# Nanobody mutations at the surface of a four-helix bundle

The binder covers a mostly helical surface of a four-helix bundle protein from the Patescibacteria group, where charged side chains surround exposed hydrophobic ones and a short loop lies at one edge. The binder is a 122-residue nanobody, and both chains are numbered sequentially. All structures and effects on binding reported here come from computation, not experiment.

Target sequence: MGGYYKFEKLETWKRAREFLKVVYIISKDFPDDERFGLTSQMRRATLSIVLNIAEGSQRNSDKDFVRFLQISYGSLLEVVSCCYTAKDLGYLSEERFSFIYNKSHIVAKKINSLKKTLTK

Starting nanobody: QVQLVESGGGLVQAGGSLRLSCAASGSTLSNYDVGWYRQAPGKQRELVAVITSTGLTAYADSVEGRSTISSDNAKNTVYLQLSSLKPEDTAVYYCNASILVDRRRRRRAHYWGQGTQVTVSS

Predicted starting complex, target first:
């Protein structure tokens, strides 16, 4: 059975992990000279989504948890902006951009849905 | 260098299943990232599923939960299993294999198969 930590049962956390995998797959094709630039920034922002959901789940209040979910949403927006940047620079095909963009919507919906349950 | 041949398409009733195959020659497919794409008439080609050379997989929302991409290194083949087929899955399905061939210029070689038609009837 698994799930000692509270966040392990959260659908929002599970979807964020899947999105992280997509970001790593897609950014694998970015040029090597972006290794410490766009690639690093995009991957760090995506990891921040996952980590803030986990951190927030341990907070004493739902209000605090919502604050951490807002941080995760901000990081998601950063990743989406990186995707547009990558497309503009020719690192992403339209097909691969659409793939990751659509995946980001799933995470956004899950974050928003979880926030709603915590605010009433 | 790598040559790809798709197979396994055909006419199938809605709710049915198909396994598409992408067989490679001229190179070892396990060294490539492999993607299945599809294109319906009059529509843009879309990425359906991807498997990396390290075995990570990802799926488009339209097929998640009813598709599986996998590899058989002994047969030098990548498969896409589709189930619960819908009329909107009707398309030509293409296999794409890609590999980094010039790290300094950040160039990837992309190799495409000829495609295999999937037609889902109601």
């Amino acid at each position: 059975m698994g799930g000692y930590y509270k966040f392990e049962k959260l659908e929002t956390w599970k979807r964020a992990r899947e999105f992280l995998k997509v970001v790593y797959i897609i950014s694998k094709d970015f040029p090597d000279d972006e290794r410490f630039g766009l690639t690093s920034q995009m991957r760090r922002a995506t990891l921040s989504i996952v980590l803030n959901i986990a951190e927030g789940s341990q907070r004493n209040s739902d209000k605090d948890f919502v604050r951490f979910l807002q941080i995760s949403y901000g990081s998601l927006l950063e990743v989406v902006s990186c995707c547009y940047t990558a497309k503009d620079l020719g690192y992403l095909s339209e097909e691969r951009f659409s793939f990751i963009y659509n995946k980001s919507h799933i995470v956004a919906k899950k974050i928003n849905s979880l926030k709603k349950t915590l605010t009433k | 260098q790598v040559q790809l041949v798709e197979s396994g398409g055909g006419l199938v009733q809605a709710g049915g299943s198909l396994r598409l195959s992408c067989a490679a020659s001229g190179s070892t497919l396990s060294n490539y990232d492999v993607g299945w794409y599809r294109q319906a008439p009059g529509k843009q080609r879309e990425l359906v599923a991807v498997i990396t050379s390290t075995g990570l997989t990802a799926y488009a929302d339209s097929v998640e939960g009813r598709s599986t991409i996998s590899s058989d290194n002994a047969k030098n083949t990548v498969y896409l299993q589709l189930s619960s087929l819908k009329p909107e899955d009707t398309a030509v399905y293409y296999c794409n294999a890609s590999i980094l061939v010039d790290r300094r210029r950040r160039r990837r070689a992309h190799y495409w198969g000829q495609g295999t038609q999937v037609t889902v009837s109601s």

Initially, the nanobody's CDR2 lies over target I25, its framework meets E95, F99 and K103, and CDR3 reaches target residues 29–32. Each variant is compared with the parent sequence, the best design up to that point.

## T57P

According to the model, T57P in CDR2 likely diminishes binding. Proline keeps threonine's backbone hydrogen bond to target K21, so the contacts do not explain the decline.

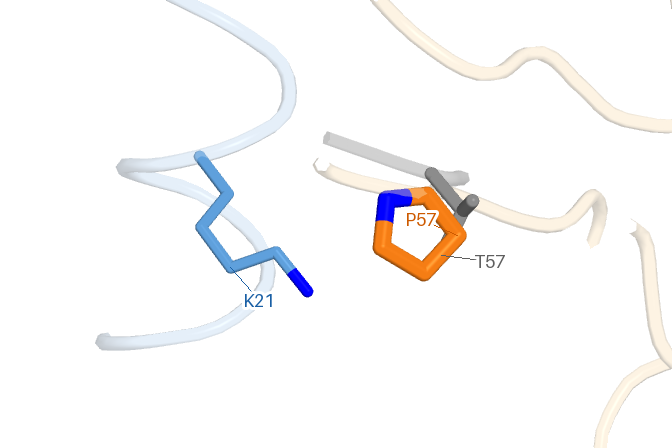
T57P beside target K21, with the old side chain gray, the new one orange and target residues blue. Here and below, any dashes link polar atoms that lie close in one sampled model; the text counts only contacts that most of the models share.

## T28N, D33S and T54D

As a result of T28N, D33S and T54D, predicted affinity increases. In CDR1, binder D33 paired with target K28 but sat near the like-charged D29; serine only grazes D29 and R96. D54 in CDR2 takes over the K28 salt bridge, and binder R108 gains a hydrogen bond to the D29 backbone. Binder position 28 makes no lasting contact either way. Relocating the acid plausibly relieves repulsion, though no mutation is tested alone. This variant becomes the parent sequence.

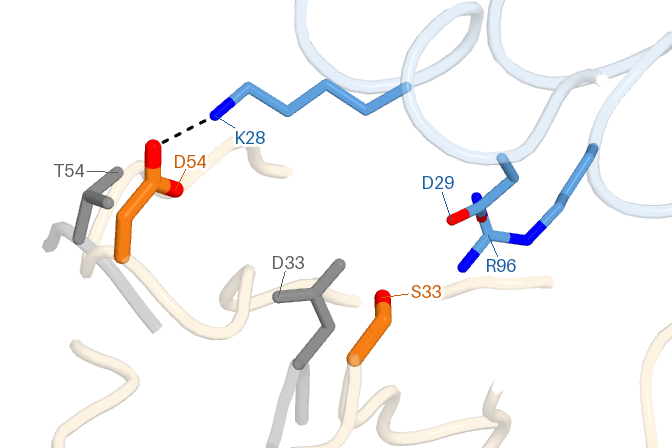
D33S and T54D with target K28, D29 and R96.

## D54L, Y59N and R106L

For D54L, Y59N and R106L, the computed verdict is strongly unfavorable, and the nanobody cannot be placed reliably. In the parent sequence, D54 pairs with target K28, the Y59 backbone bonds to K103, and R106 brushes target P31 and D33. Leucine cannot form the K28 salt bridge, which may contribute.

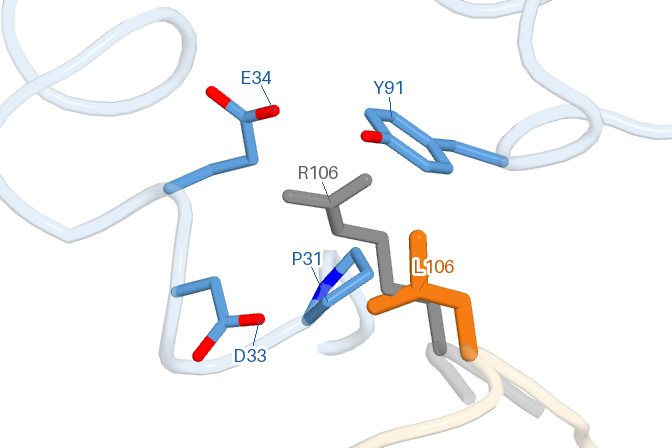
R106L with target P31, D33, E34 and Y91.

## S98G

The model suggests that S98G in CDR3 enhances binding. Neither residue holds a contact with the target, so any benefit is presumably indirect, perhaps through loop conformation. G98 is carried forward.

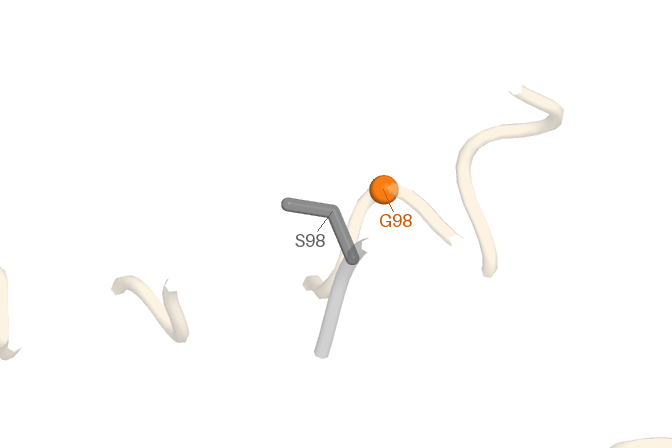
S98G, with no target residue near enough to be drawn.

## N31I and S53D

With N31I and S53D, modelled affinity rises. S53 in CDR2 only skimmed target K28, whereas D53 joins D54 in pairing with its positive charge. Position 31 in CDR1 stays off the target, but neighboring Y32 now rests against K28 and D29 and hydrogen-bonds to D29. Either mutation could contribute, and both enter the parent sequence.

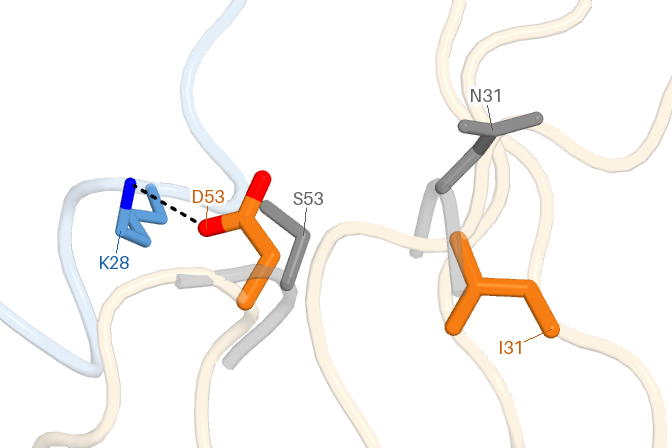
S53D and N31I with target K28.

## R108N

Looking at R108N in CDR3, the predicted verdict is strongly unfavorable. Arginine hydrogen-bonds to the backbone of target K28 and F30, lies along D29, F30 and P31, and forms a salt bridge with D32. The short, neutral asparagine merely brushes D29, and binder Y32 also loses its contacts. Arginine's reach and charge appear to anchor this edge.

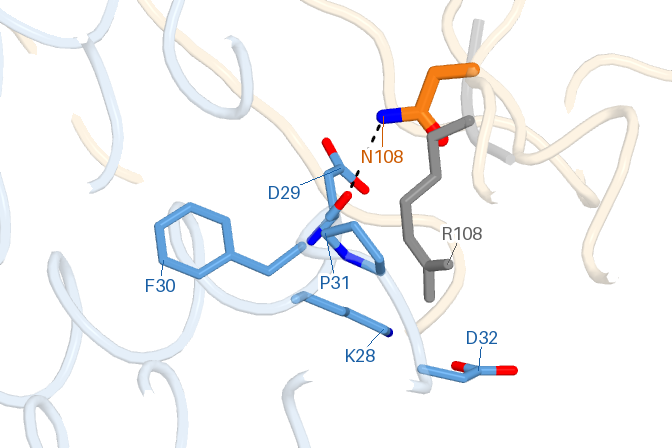
R108N with target K28, D29, F30, P31 and D32.

## D53N, D54T and R106Y

From what the model says, D53N, D54T and R106Y greatly diminish binding. N53 keeps only a hydrogen bond to target K28, and T54 disengages. Y106 leans on target D32, while binder R108 loses its D32 salt bridge and its packing against D29 and F30. Neutralizing the acids and disturbing R108 are both plausible causes.

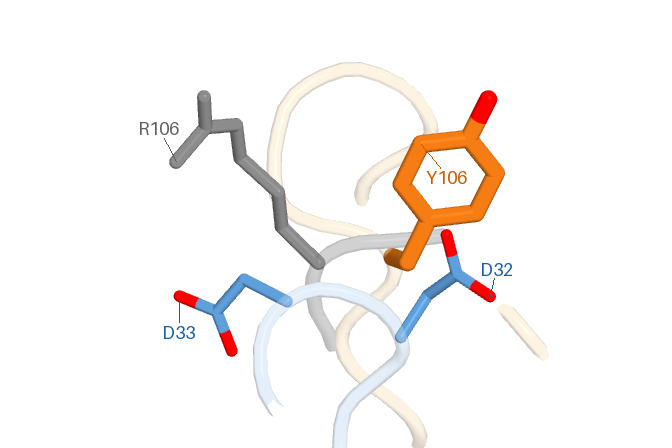
R106Y with target D32 and D33.

## D53F and A58D

As a result of D53F and A58D, expected affinity falls sharply, and no dependable binding arrangement emerges. Phenylalanine removes a charged partner of target K28, while aspartate puts a charge where alanine met the ring of target F99. Either mismatch could be responsible.

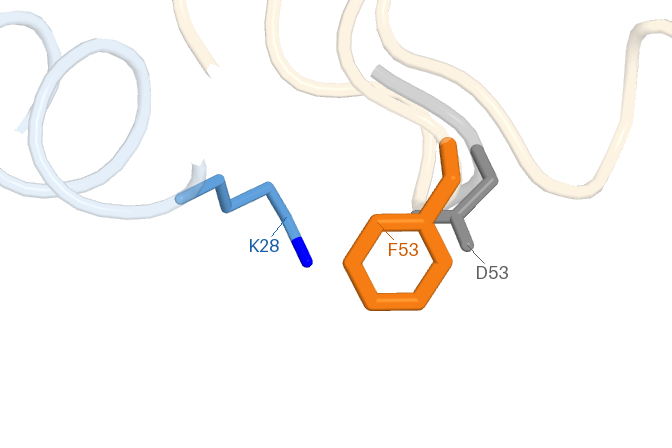
D53F near target K28, with the variant laid onto the parent sequence's pose.

## Y59F

For Y59F in CDR2, the computed verdict is neutral, and the parent sequence stays. The bond to target K103 uses the backbone and survives, suggesting that the hydroxyl is dispensable. Hydrogen bonds from binder T57 to K21 and R108 to F30 disappear, but so does a like-charge approach between binder E64 and target E18.

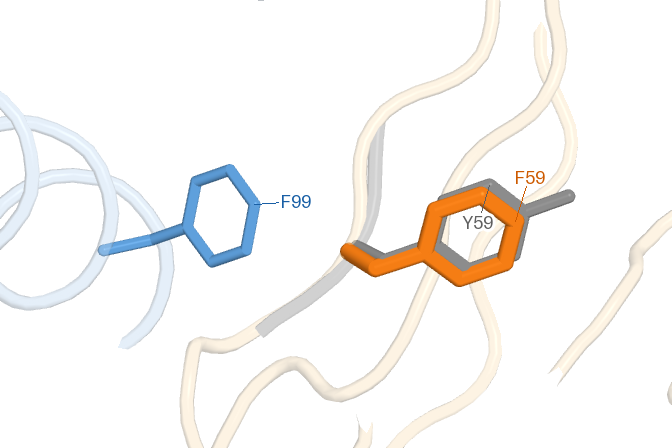
Y59F beside target F99.

## R105T, R108K and H110Y

The model indicates that R105T, R108K and H110Y, all in CDR3, weaken binding. Lysine keeps the bonds to the target K28 and F30 backbone but loses arginine's packing and D32 salt bridge, so charge alone may not suffice. Y110 replaces histidine's hydrogen bond to target D29 with one to its backbone and adds packing there, while binder Y32 loses its own. Position 105 stays clear of the target.

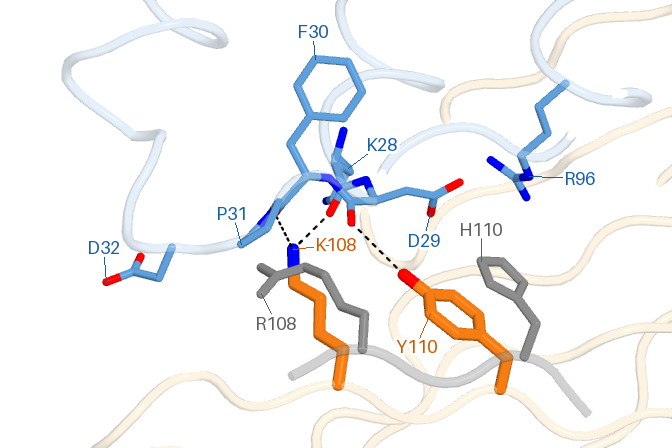
R108K and H110Y with target residues 28–32 and R96.

## Y32R, T52S and D53E

With Y32R, T52S and D53E, predicted affinity decreases. Binder R32 only grazes the K28–D29 patch that tyrosine covered, and S52 keeps contact with target K28 but not I25. E53 retains the charge but not the K28 salt bridge, hinting that length matters. Binder L56 and R108 also shed contacts, and new ones from S33 to target D29 and L47 to R96 evidently do not compensate.

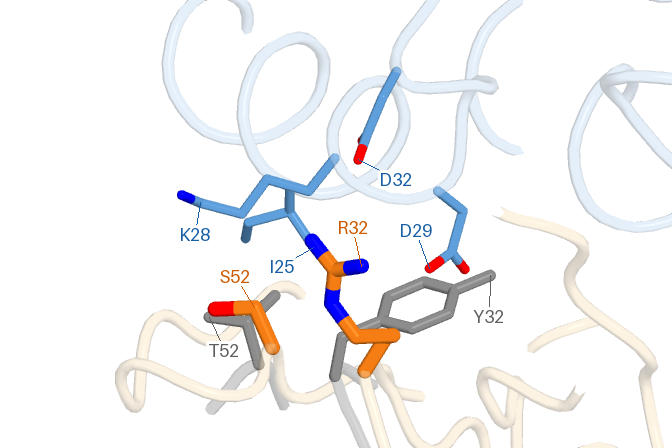
Y32R and T52S with target I25, K28, D29 and D32.

## R108W

Looking at R108W, the modelled verdict is strongly unfavorable. Tryptophan rests against target D29 but reproduces neither arginine's backbone bonds nor its salt bridge, and binder Y32 again disengages. Bulk appears to be no substitute for those polar interactions.

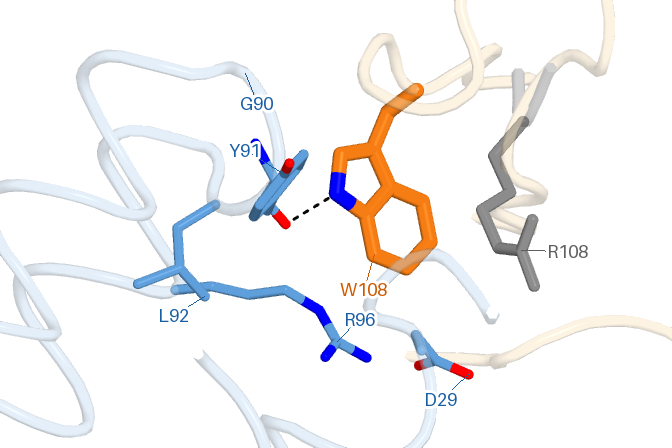
R108W with target D29, G90, Y91, L92 and R96, with the old binder laid onto the new pose.

## Y59L and R105N

According to the model, Y59L and R105N likely diminish binding. L59 preserves the backbone bond to target K103, and position 105 remains out of contact. Binder L47 gains packing against E95 and R96, but R108 releases F30 and Y32 loses packing against D29. The cause seems indirect and cannot be assigned to either mutation.

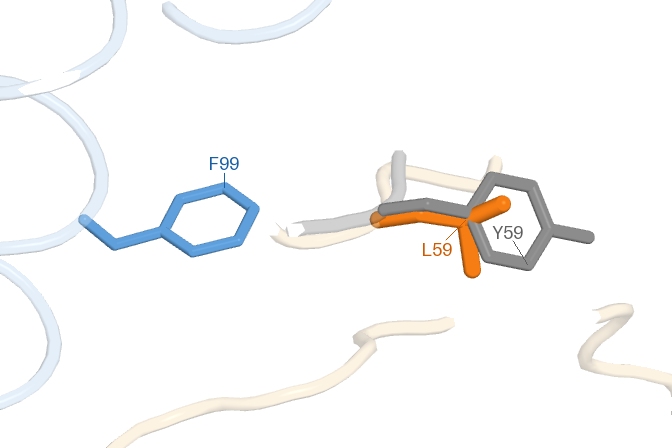
Y59L beside target F99.

## D53Y, R105H and R108W

As a result of D53Y, R105H and R108W, computed affinity drops steeply, leaving the binding position uncertain. Aromatic rings replace the salt-bridging partners of target K28 and D32, while R105 had no stable contact to lose. R108W, very damaging alone, could account for the result.

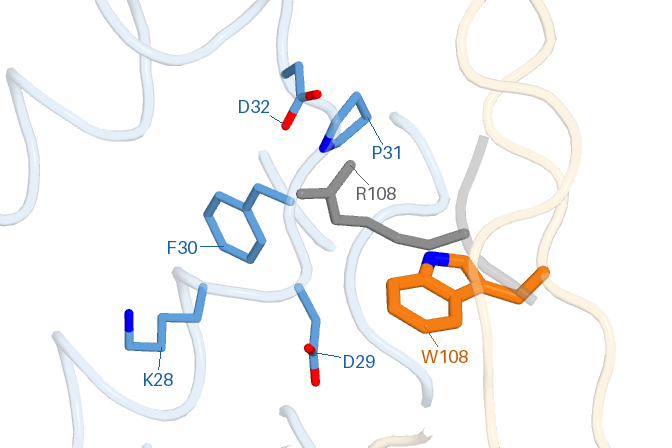
R108W with target K28, D29, F30, P31 and D32.

## R108V

For R108V, the predicted verdict is strongly unfavorable. Valine, short and nonpolar, only skims target D29 and seems unable to reach into the loop. Binder Y32 loses its hold on D29, and the added contact between binder D61 and target I106 does not offset the losses.

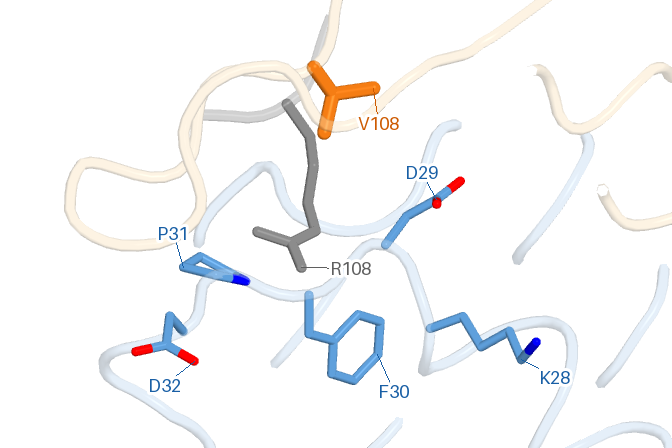
R108V with target residues 28–32.

## S33A, L56E and T57Y

The model suggests that S33A, L56E and T57Y weaken binding. Alanine lacks the hydroxyl with which S33 now bonds to target R96. E56 still touches target I25, a poor match for a charge, and loses leucine's packing against K21. Y57 keeps the backbone bond to K21, while binder R108 releases F30. The individual effects are unresolved.

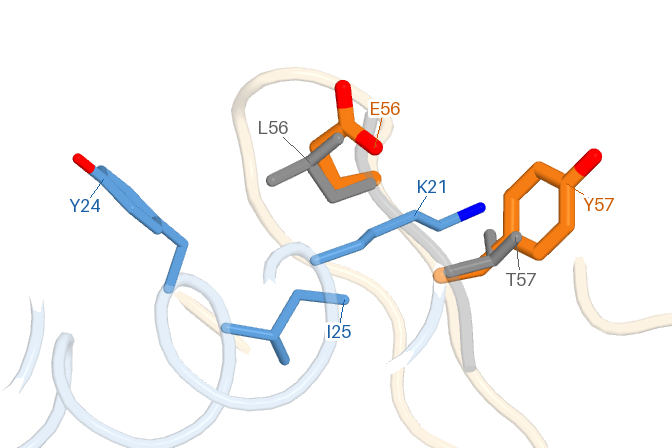
L56E and T57Y with target K21, Y24 and I25.

## Final design and the target's preferences

The best design carries T28N, N31I, D33S, S53D, T54D and S98G. It is predicted to bind far better than the starting nanobody, with a confidently modelled interface.

Final nanobody: QVQLVESGGGLVQAGGSLRLSCAASGSNLSIYSVGWYRQAPGKQRELVAVITDDGLTAYADSVEGRSTISSDNAKNTVYLQLSSLKPEDTAVYYCNAGILVDRRRRRRAHYWGQGTQVTVSS

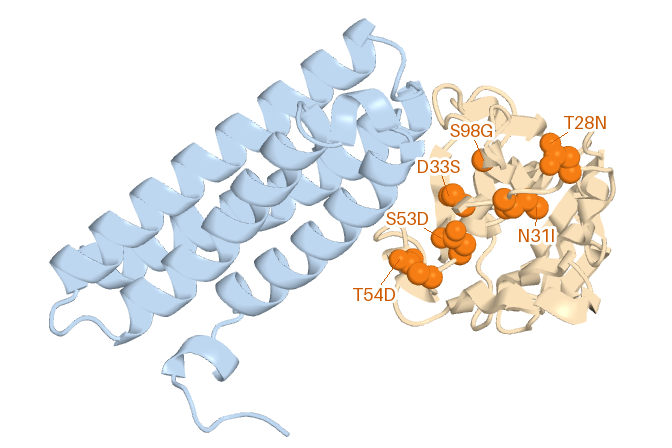
The final complex, with the target pale blue, the binder pale orange and side chains that differ from the start as orange spheres.

The predictions most clearly favor arginine at binder position 108, where it engages the target loop's backbone and D32. They also favor aspartates at 53 and 54 facing target K28, a small neutral hydrogen-bonding residue at 33, and glycine at 98. Binder Y32 and H110 supply hydrogen bonds to target D29, and either tyrosine or phenylalanine suits position 59.

In the modelled complex, binder V50, T52 and L56 cover target I25, while L47 and A58 cover F99, suggesting that these sites should stay uncharged. Framework R45 pairs with target E95, and D61 and E64 with K103, although these three binder positions are untested.

The predictions argue against replacing R108 or placing proline at 57. Less directly, since the evidence comes from combined mutations, they discourage an acid at binder position 33, loss of the aspartates facing K28, and new charges against the target's hydrophobic side chains.